The target is an Acinetobacter pili assembly chaperone N-terminal domain-containing protein, possibly a single domain of it.

Target sequence: MSDEDFIAKPIRNDTKNLSMYQISSFKIDKPGPGGEKKIYVKDRELIHTPLELKIEPNSSNFFKILYIGPKDNQERYYRVVFLETPLTAFKNSKEDGTIFFPTVSMSTILIVRPRKQILKYEVDEAKGIIKNTGNTFFRVIIHQGCEGTDEDATHFYMLPGETYQDESVKNTNRKFIIANKRYYQAGKMCF

Starting minibinder sequence: MKKLYINVEIDLPYQRVEVVGYTEDGEPIELVAEFTVDDDGRIYISIYLPDSDEPIFKFSFSDFL

Structure prediction before any mutation:
């Protein structure tokens, strides 16, 4: 993994107040149910700068996140937390004389993909099974019937090593794997 | 003049929002939070008093993933 691997995240203050923005992060075993366990790391794997920003109303700035962890084929997951603290009070238009101090904590998942991605999956429509046998996550889309759309479809993510078993995989419908902004045919029905 | 403190926690991947409000003396305030995403991917959070159909304030966020 190169020292130049980074993401610049724009932050816009859409409020009418001057606000302070702070960033923090921690490593997790995996996102979603059954996971989200915080993992201690001896050596820091993410660097984010600056640690805080003061942003005027209707203005923007950037946090930069740089990955400096192991350069291997293991996928890694982090929670990134943005904390917005208003530096001026909010007033309630309906309740005269009341001042509000909202603190907003906003978290998201950051995924560091393997250096060499192995996109590999198995689909057994007769048994209703999809497996992620690769080393990187992908999205699954299961349409309703052969004439369905993405808007009507079931969408979910599959992490490396996960198995999904459901009757919808047995149904006569189009199924897709989506990775790296590309659609791949999953199974043979309706293709 | 009343001072009310509000903590809003947003879990973006699951589109969940939790809100806790309290007075300067630490007494709890009932609040309702609403999370919406428009067609352009802009996120809106609206905070309400329980008996009101208009928000006491509203946030919007763009570019959070």
């Amino acid at each position: 993994m190169s020292d130049e691997d980074f993401i610049a995240k724009p932050i816009r203050n859409d409020t009418k107040n001057l606000s302070m923005y702070q960033i923090s992060s921690f490593k997790i075993d995996k996102p979603g149910p059954g996971g989200e366990k915080k993992i201690y790391v001896k050596d820091r794997e993410l660097i984010h700068t600056p640690l805080e920003l003061k942003i005027e109303p209707n203005s923007s700035n950037f946090f930069k996140i740089l990955y400096i962890g192991p350069k291997d084929n293991q996928e890694r997951y982090y929670r990134v937390v943005f904390l917005e603290t208003p530096l001026t009070a909010f007033k309630n238009s309906k309740e005269d004389g009341t001042i509000f101090f909202p603190t907003v904590s906003m978290s998201t998942i950051l995924i560091v993909r393997p250096r060499k991605q192995i996109l590999k999956y198995e689909v057994d429509e007769a048994k209703g099974i999809i497996k992620n046998t690769g080393n990187t996550f992908f999205r699954v889309i299961i349409h309703q019937g052969c004439e369905g759309t993405d808007e009507d479809a079931t969408h979910f993510y599959m992490l490396p090593g996960e198995t999904y078993q459901d009757e919808s995989v047995k149904n006569t419908n189009r199924k897709f794997i989506i990775a790296n902004k590309r659609y791949y045919q999953a199974g043979k029905m309706c293709f | 003049m009343k001072k009310l403190y509000i903590n809003v926690e947003i879990d973006l991947p699951y589109q969940r929002v939790e809100v806790v409000g309290y007075t300067e003396d630490g007494e709890p305030i009932e609040l309702v939070a609403e999370f919406t995403v428009d067609d352009d991917g802009r996120i809106y959070i609206s905070i309400y008093l329980p008996d009101s159909d208009e928000p006491i304030f509203k946030f919007s966020f763009s570019d959070f993933l």

All structures and outcomes here come from comparing computer-predicted interfaces, not from measurement.

Step 1 makes I6T, F61Y and S62A. Binder I6 rests on target F100 and P102 and pairs with the backbone of F101 and T103. Binder F61 touches target M106, and S62 grazes target R12 and D14. The variant is a poorer predicted binder and is dropped. Its pose differs, with Y61 also reaching target T108 and T6 holding no stable contact. Threonine may be too small and polar for that nonpolar patch.

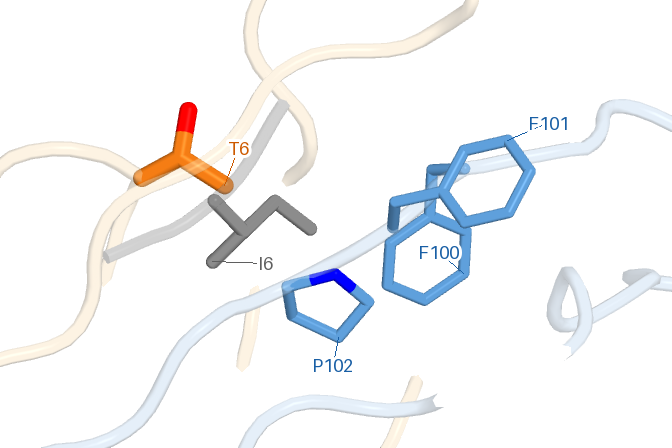
I6T beside target F100, F101 and P102, with the old side chain gray, the new one orange and target residues blue. Only one of the repeated predictions is pictured each time, with dashes for its possible hydrogen bonds; some don't hold up in repeat predictions, and the text doesn't count them.

Step 2 tries L4A, I6E and Y14L. Binder L4 lies against target T98 and F100, I6 against target F100 and P102, and Y14 hydrogen-bonds to the backbone of target G32. Predicted binding is far poorer, so the starting design stays. No reliable pose emerges, plausibly because alanine removes packing while glutamate brings charge to a nonpolar surface.

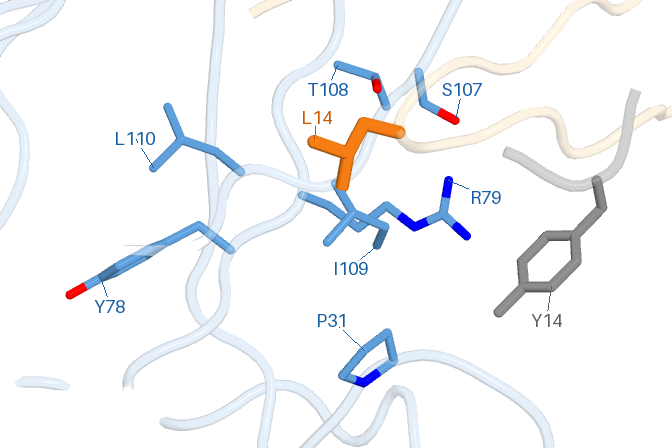
Y14L, overlaid on the earlier pose, near target P31, R79 and I109.

Step 3 combines K2F, I10T and I56H. Binder K2 pairs with the target backbone at G97 and I99, I10 touches target V104 and M106, and I56 meets target F100. This is a far poorer predicted binder and is set aside. Its placement is uncertain, though making both isoleucines more polar could weaken hydrophobic packing.

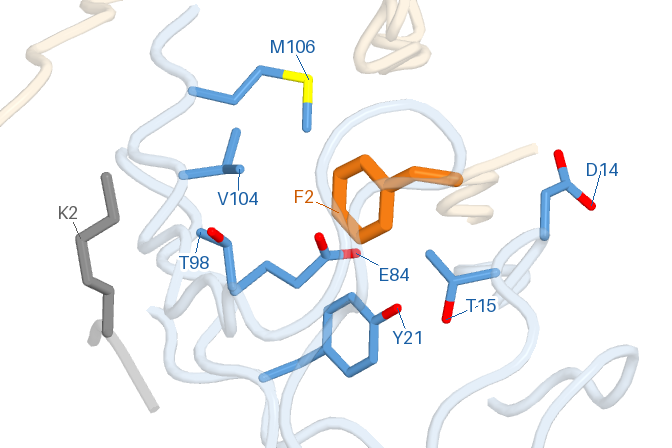
K2F, overlaid on the earlier pose, with target residues including T98, V104 and M106.

Step 4 makes M1K, K2F and L65Y. Binder M1 touches target I99, K2 pairs with the target backbone, and L65 brushes target K9. Again the result is a far poorer predicted binder, and it is discarded. It has no dependable pose to explain the loss. K2F recurs from step 3 but is never tested alone.

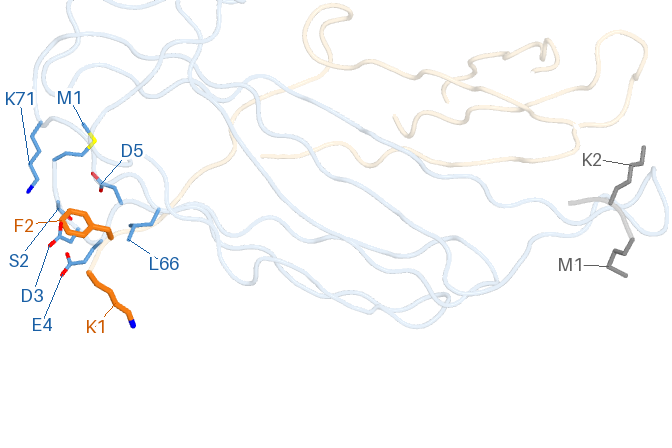
K2F and M1K, overlaid on the earlier pose, with target M1 through D5, L66 and K71.

Step 5 introduces N7F, I10V and D63N. Binder N7 only grazes target T103, I10 sits on target V104 and M106, and D63 touches target P10. The variant is a better predicted binder and becomes the best design so far. F7 now packs against target T103, V10 keeps its backbone pairing and target M106, and N63 makes no lasting contact. The added aromatic packing may outweigh what is lost.

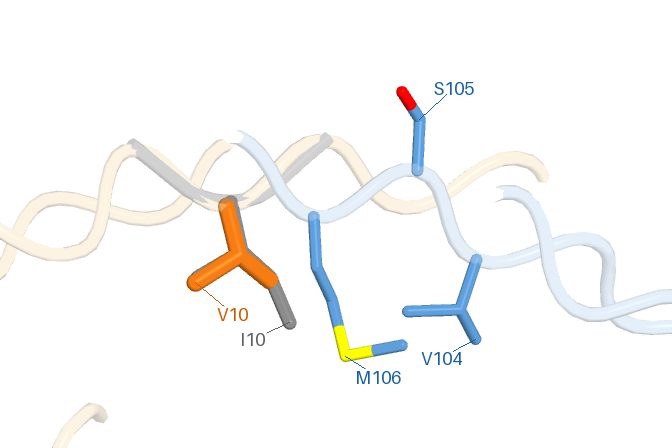
I10V beside target V104, S105 and M106.

Step 6 tests I6W, L12N and P13Q. Binder I6 contacts target F100 and P102, while in the loop after the first strand L12 covers target S107 and T108, and P13 target T108 and I109. A far poorer predicted binder results, and nothing is kept. The complex cannot be placed with confidence. Tryptophan may crowd the paired strands, and the polar loop residues may pack less well.

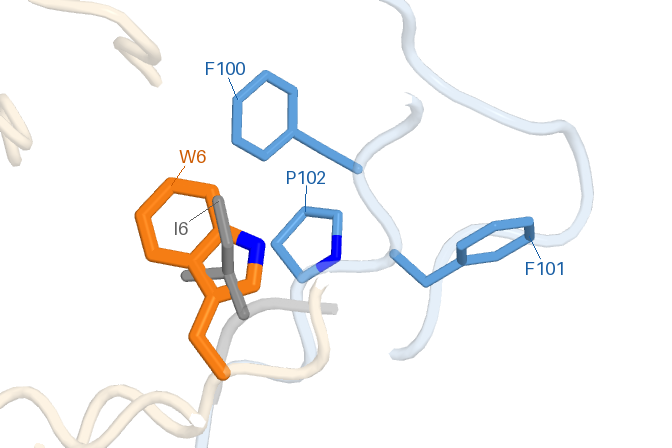
I6W with target F100, F101 and P102.

Step 7 makes L4F, E54Q and I56Y. Binder L4 touches target T98 and F100, E54 skims target K94, and I56 meets target N92 and F100. This variant is a poorer predicted binder and is left behind. The new residues keep the same partners, but binder F59 loses target T15 and P102 while L12 gains target M106. Extra bulk around target F100 may displace neighboring packing.

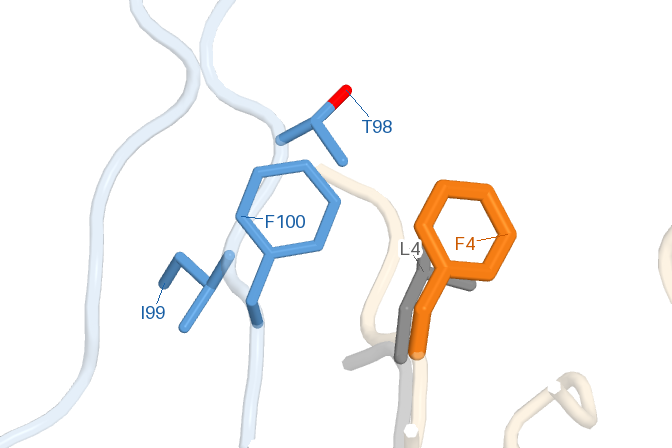
L4F beside target T98, I99 and F100.

Step 8 brings K2R, P13D and F64V. Binder K2 pairs with the backbone of target G97 and I99, P13 rests on target T108 and I109, and F64 on target I11 and F82. Together they give a better predicted binder, and all carry forward. D13 keeps the packing, forms a salt bridge with target R79, and hydrogen-bonds to target T108 and the I109 backbone. R2 adds target T98 and binder K3 gains target I99, whereas V64 disengages. The polar network around D13 is a likely contributor, though it is not isolated.

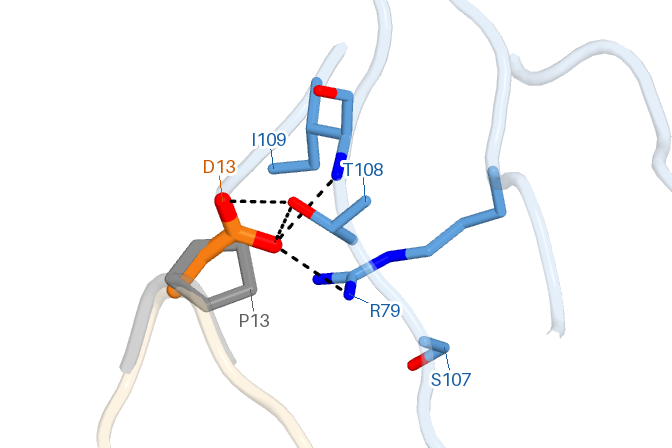
P13D among target R79, S107, T108 and I109.

Step 9 tries E9L, P28E and L65Q. Binder E9 grazes target S105, P28 has no stable contact, and L65 brushes target K9 and P10. Predicted binding is essentially unchanged, and the best design so far stands. Q65 gains a backbone hydrogen bond with target K9, while binder K3 loses target I99. These positions seem peripheral.

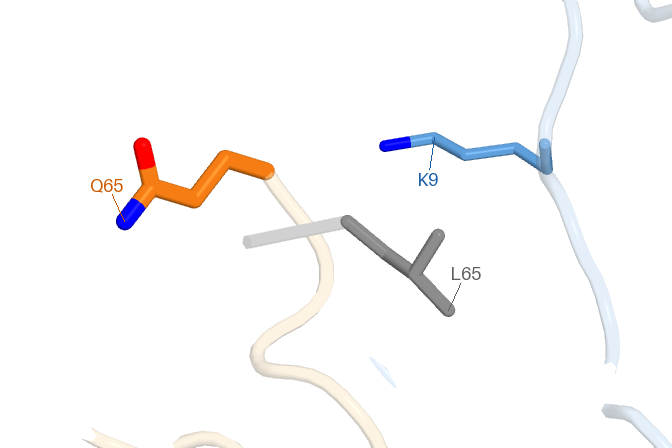
L65Q near target K9, with the old binder overlaid on the new pose.

Step 10 combines L4I, I29V and F59Y. Binder L4 lies on target T98 and F100, I29 lacks a steady partner, and F59 covers target P102 and V104. The variant is a comparable predicted binder and is not adopted. I4 preserves leucine's contacts, Y59 turns to target T15 and E84, and binder K3 loses target I99. Tyrosine may simply trade one useful surface for another.

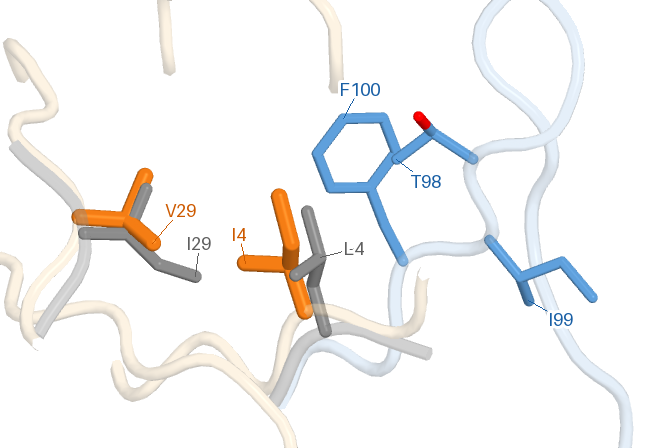
L4I and I29V, with target T98, I99 and F100.

Step 11 makes M1W, K3E and Y14E. Binder M1 touches target G97 and I99, K3 touches target I99 and F101, and Y14 bonds to target G32 while leaning on I109. The outcome is a poorer predicted binder, which is dropped. W1 and E3 both miss target I99, and E14 holds nothing steadily. Binder R42 also loses its salt bridge to target D14, and I56 its contact with target N92. Thinner packing at both ends of the first strand probably contributes.

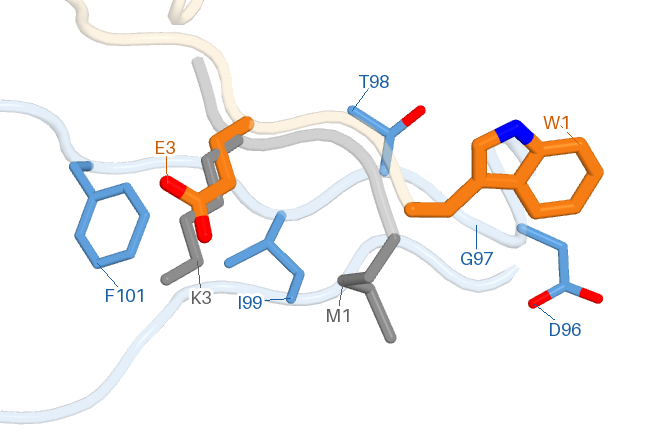
M1W and K3E near target G97, I99 and F101.

Step 12 tests L4I, L49Y and L65Q. Binder L4 contacts target T98 and F100, L49 rests on target E95, and L65 skims target K9 and P10. This is a better predicted binder and takes over as the best design so far. Y49 adds a hydrogen bond to target E95, which also gains a salt bridge from binder R2. Since L4I and L65Q each appeared in neutral variants, L49Y is the likeliest contributor, though no variant tests it alone.

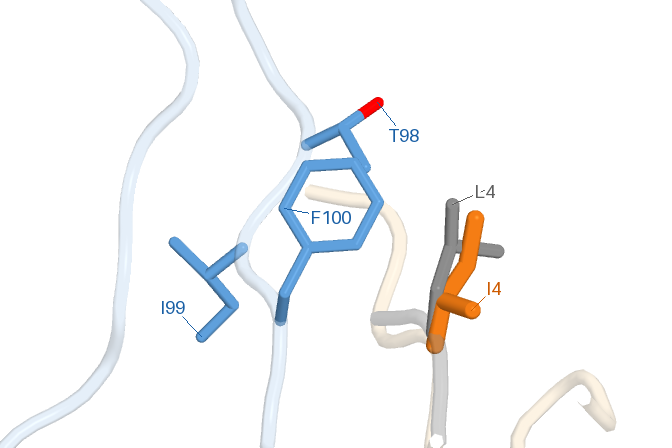
L4I beside target T98, I99 and F100.

Step 13 introduces I4V, V10Y and Y14W. Binder I4 touches target T98 and F100, V10 meets target M106, and Y14 bonds to target G32 and touches I109. Predicted binding is far poorer, and the mutations are discarded. V4 loses target T98, Y10 loses target M106, and W14 lies on target G32 and P33 without the hydrogen bond. Binder R2, K3 and E54 also shed packing. Backbone pairing survives, suggesting that side-chain fit matters too.

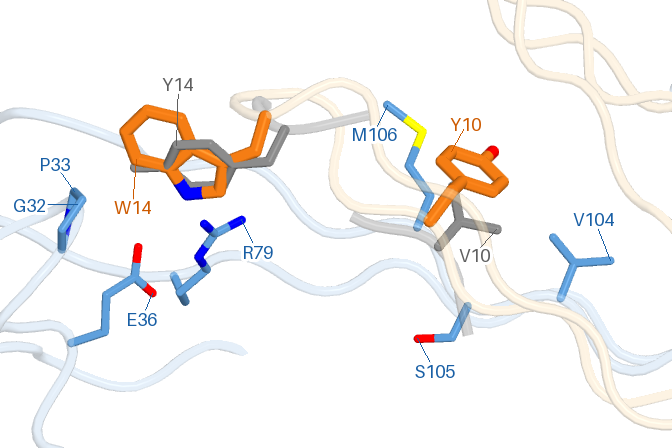
Y14W and V10Y near target G32, P33, V104 and M106.

Step 14 makes V8N, Y49E and Q65H. Binder V8 sits on target V104 and pairs with the T103 and S105 backbone, Y49 bonds to target E95, and Q65 grazes target K9. The variant, a far poorer predicted binder, is not kept. The pose shifts, E49 leaves target E95, binder R2 and E54 lose their salt bridges, and F57 loses target F100. Repulsion between E49 and target E95 is plausible, and N8, though still paired, puts a polar amide against valine.

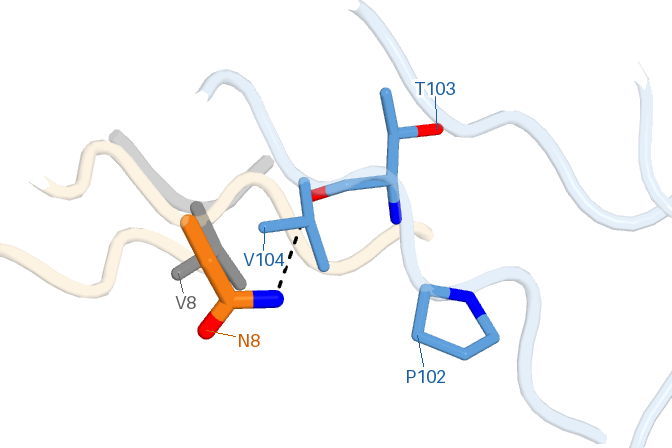
V8N beside target P102, T103 and V104.

Step 15 tries K3F, F7Y and E54D. Binder K3 lies along target I99 and F101, F7 on target T103, and E54 forms a salt bridge with target K94. The result is neither a better nor a poorer predicted binder, so nothing changes. F3 and Y7 keep the same partners, suggesting tolerant positions, while the shorter D54 loses target K94.

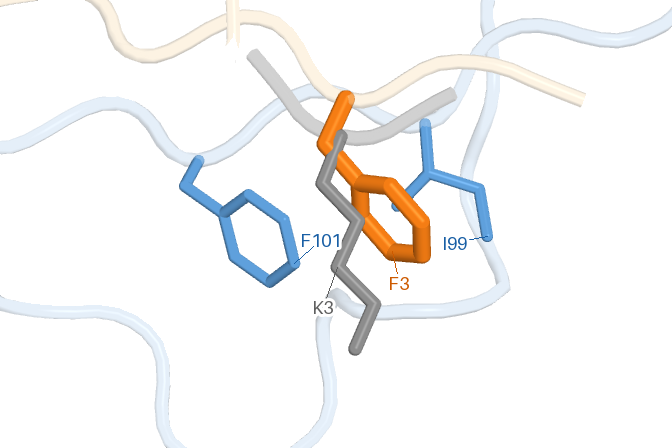
K3F against target I99 and F101.

Step 16 combines R2S, R42S and E54D. Binder R2, R42 and E54 form salt bridges with target E95, D14 and K94 respectively, although R42 also sits near the like-charged target R12. These mutations yield a poorer predicted binder and are dropped. S2 retains only backbone pairing and S42 disengages, while D54 keeps its bridge this time. Losing the arginines' reach and charge is the likely cost.

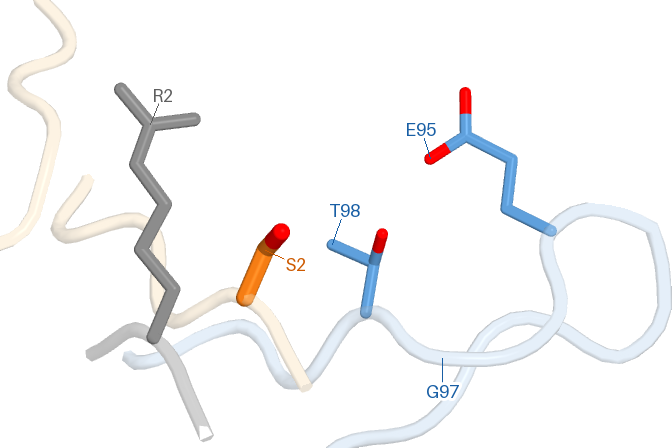
R2S near target E95, G97 and T98.

Step 17 makes R2Y, Y5W and Y14L. Binder R2 engages target E95 and T98, Y5 rests on target F101, and Y14 holds target G32 and I109. The variant is a poorer predicted binder and is set aside. W5 keeps target F101, but Y2 has only backbone bonds and L14 no stable contact. The missing salt bridge and hydrogen bond may account for the decline.

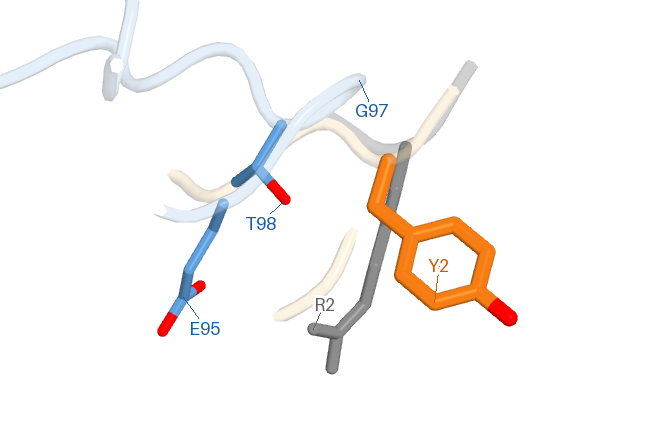
R2Y near target E95, G97 and T98.

The best design overall comes from step 12 and carries K2R, L4I, N7F, I10V, P13D, L49Y, D63N, F64V and L65Q. It is a far better predicted binder than the start, with a confidently modelled interface.

Final sequence: MRKIYIFVEVDLDYQRVEVVGYTEDGEPIELVAEFTVDDDGRIYISIYYPDSDEPIFKFSFSNVQ

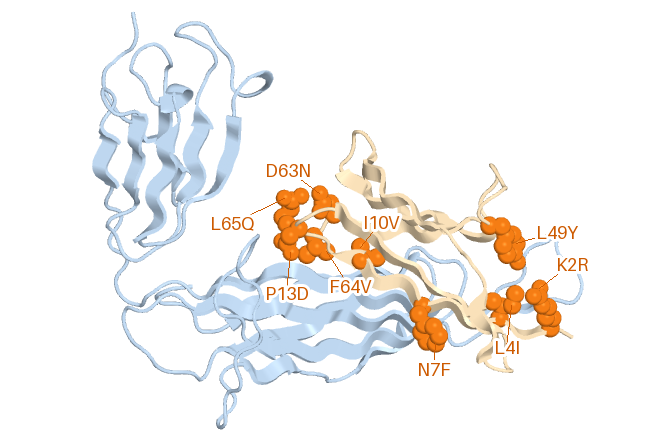
The final complex, with the target pale blue, the binder pale orange and side chains that differ from the start as orange spheres.

The predictions favor a binder whose residues 2 to 12 pair, backbone to backbone, with target G97 to S107. Moderately sized aliphatic side chains suit the hydrophobic row along that target strand: leucine or isoleucine at binder position 4 for F100, isoleucine at 6 for P102, and valine at 8 and 10 for V104 and M106. On the other face, aromatics at binder 5 and 7 cover target F101 and T103. Binder I56, F57, F59 and F61 add nonpolar packing from another strand.

Around this core, the predictions favor matched polar groups: binder R2 and Y49 for target E95, D11 and D13 for target R79, R42 for target D14, and Y14 for the backbone of target G32. Binder positions 9, 28, 29 and 63 to 65 appear more forgiving. Because mutations come in groups, the cautions are inferences: avoid polar or oversized residues at binder 4, 6, 8 and 10, an acid facing target E95, and replacing R2 or Y14.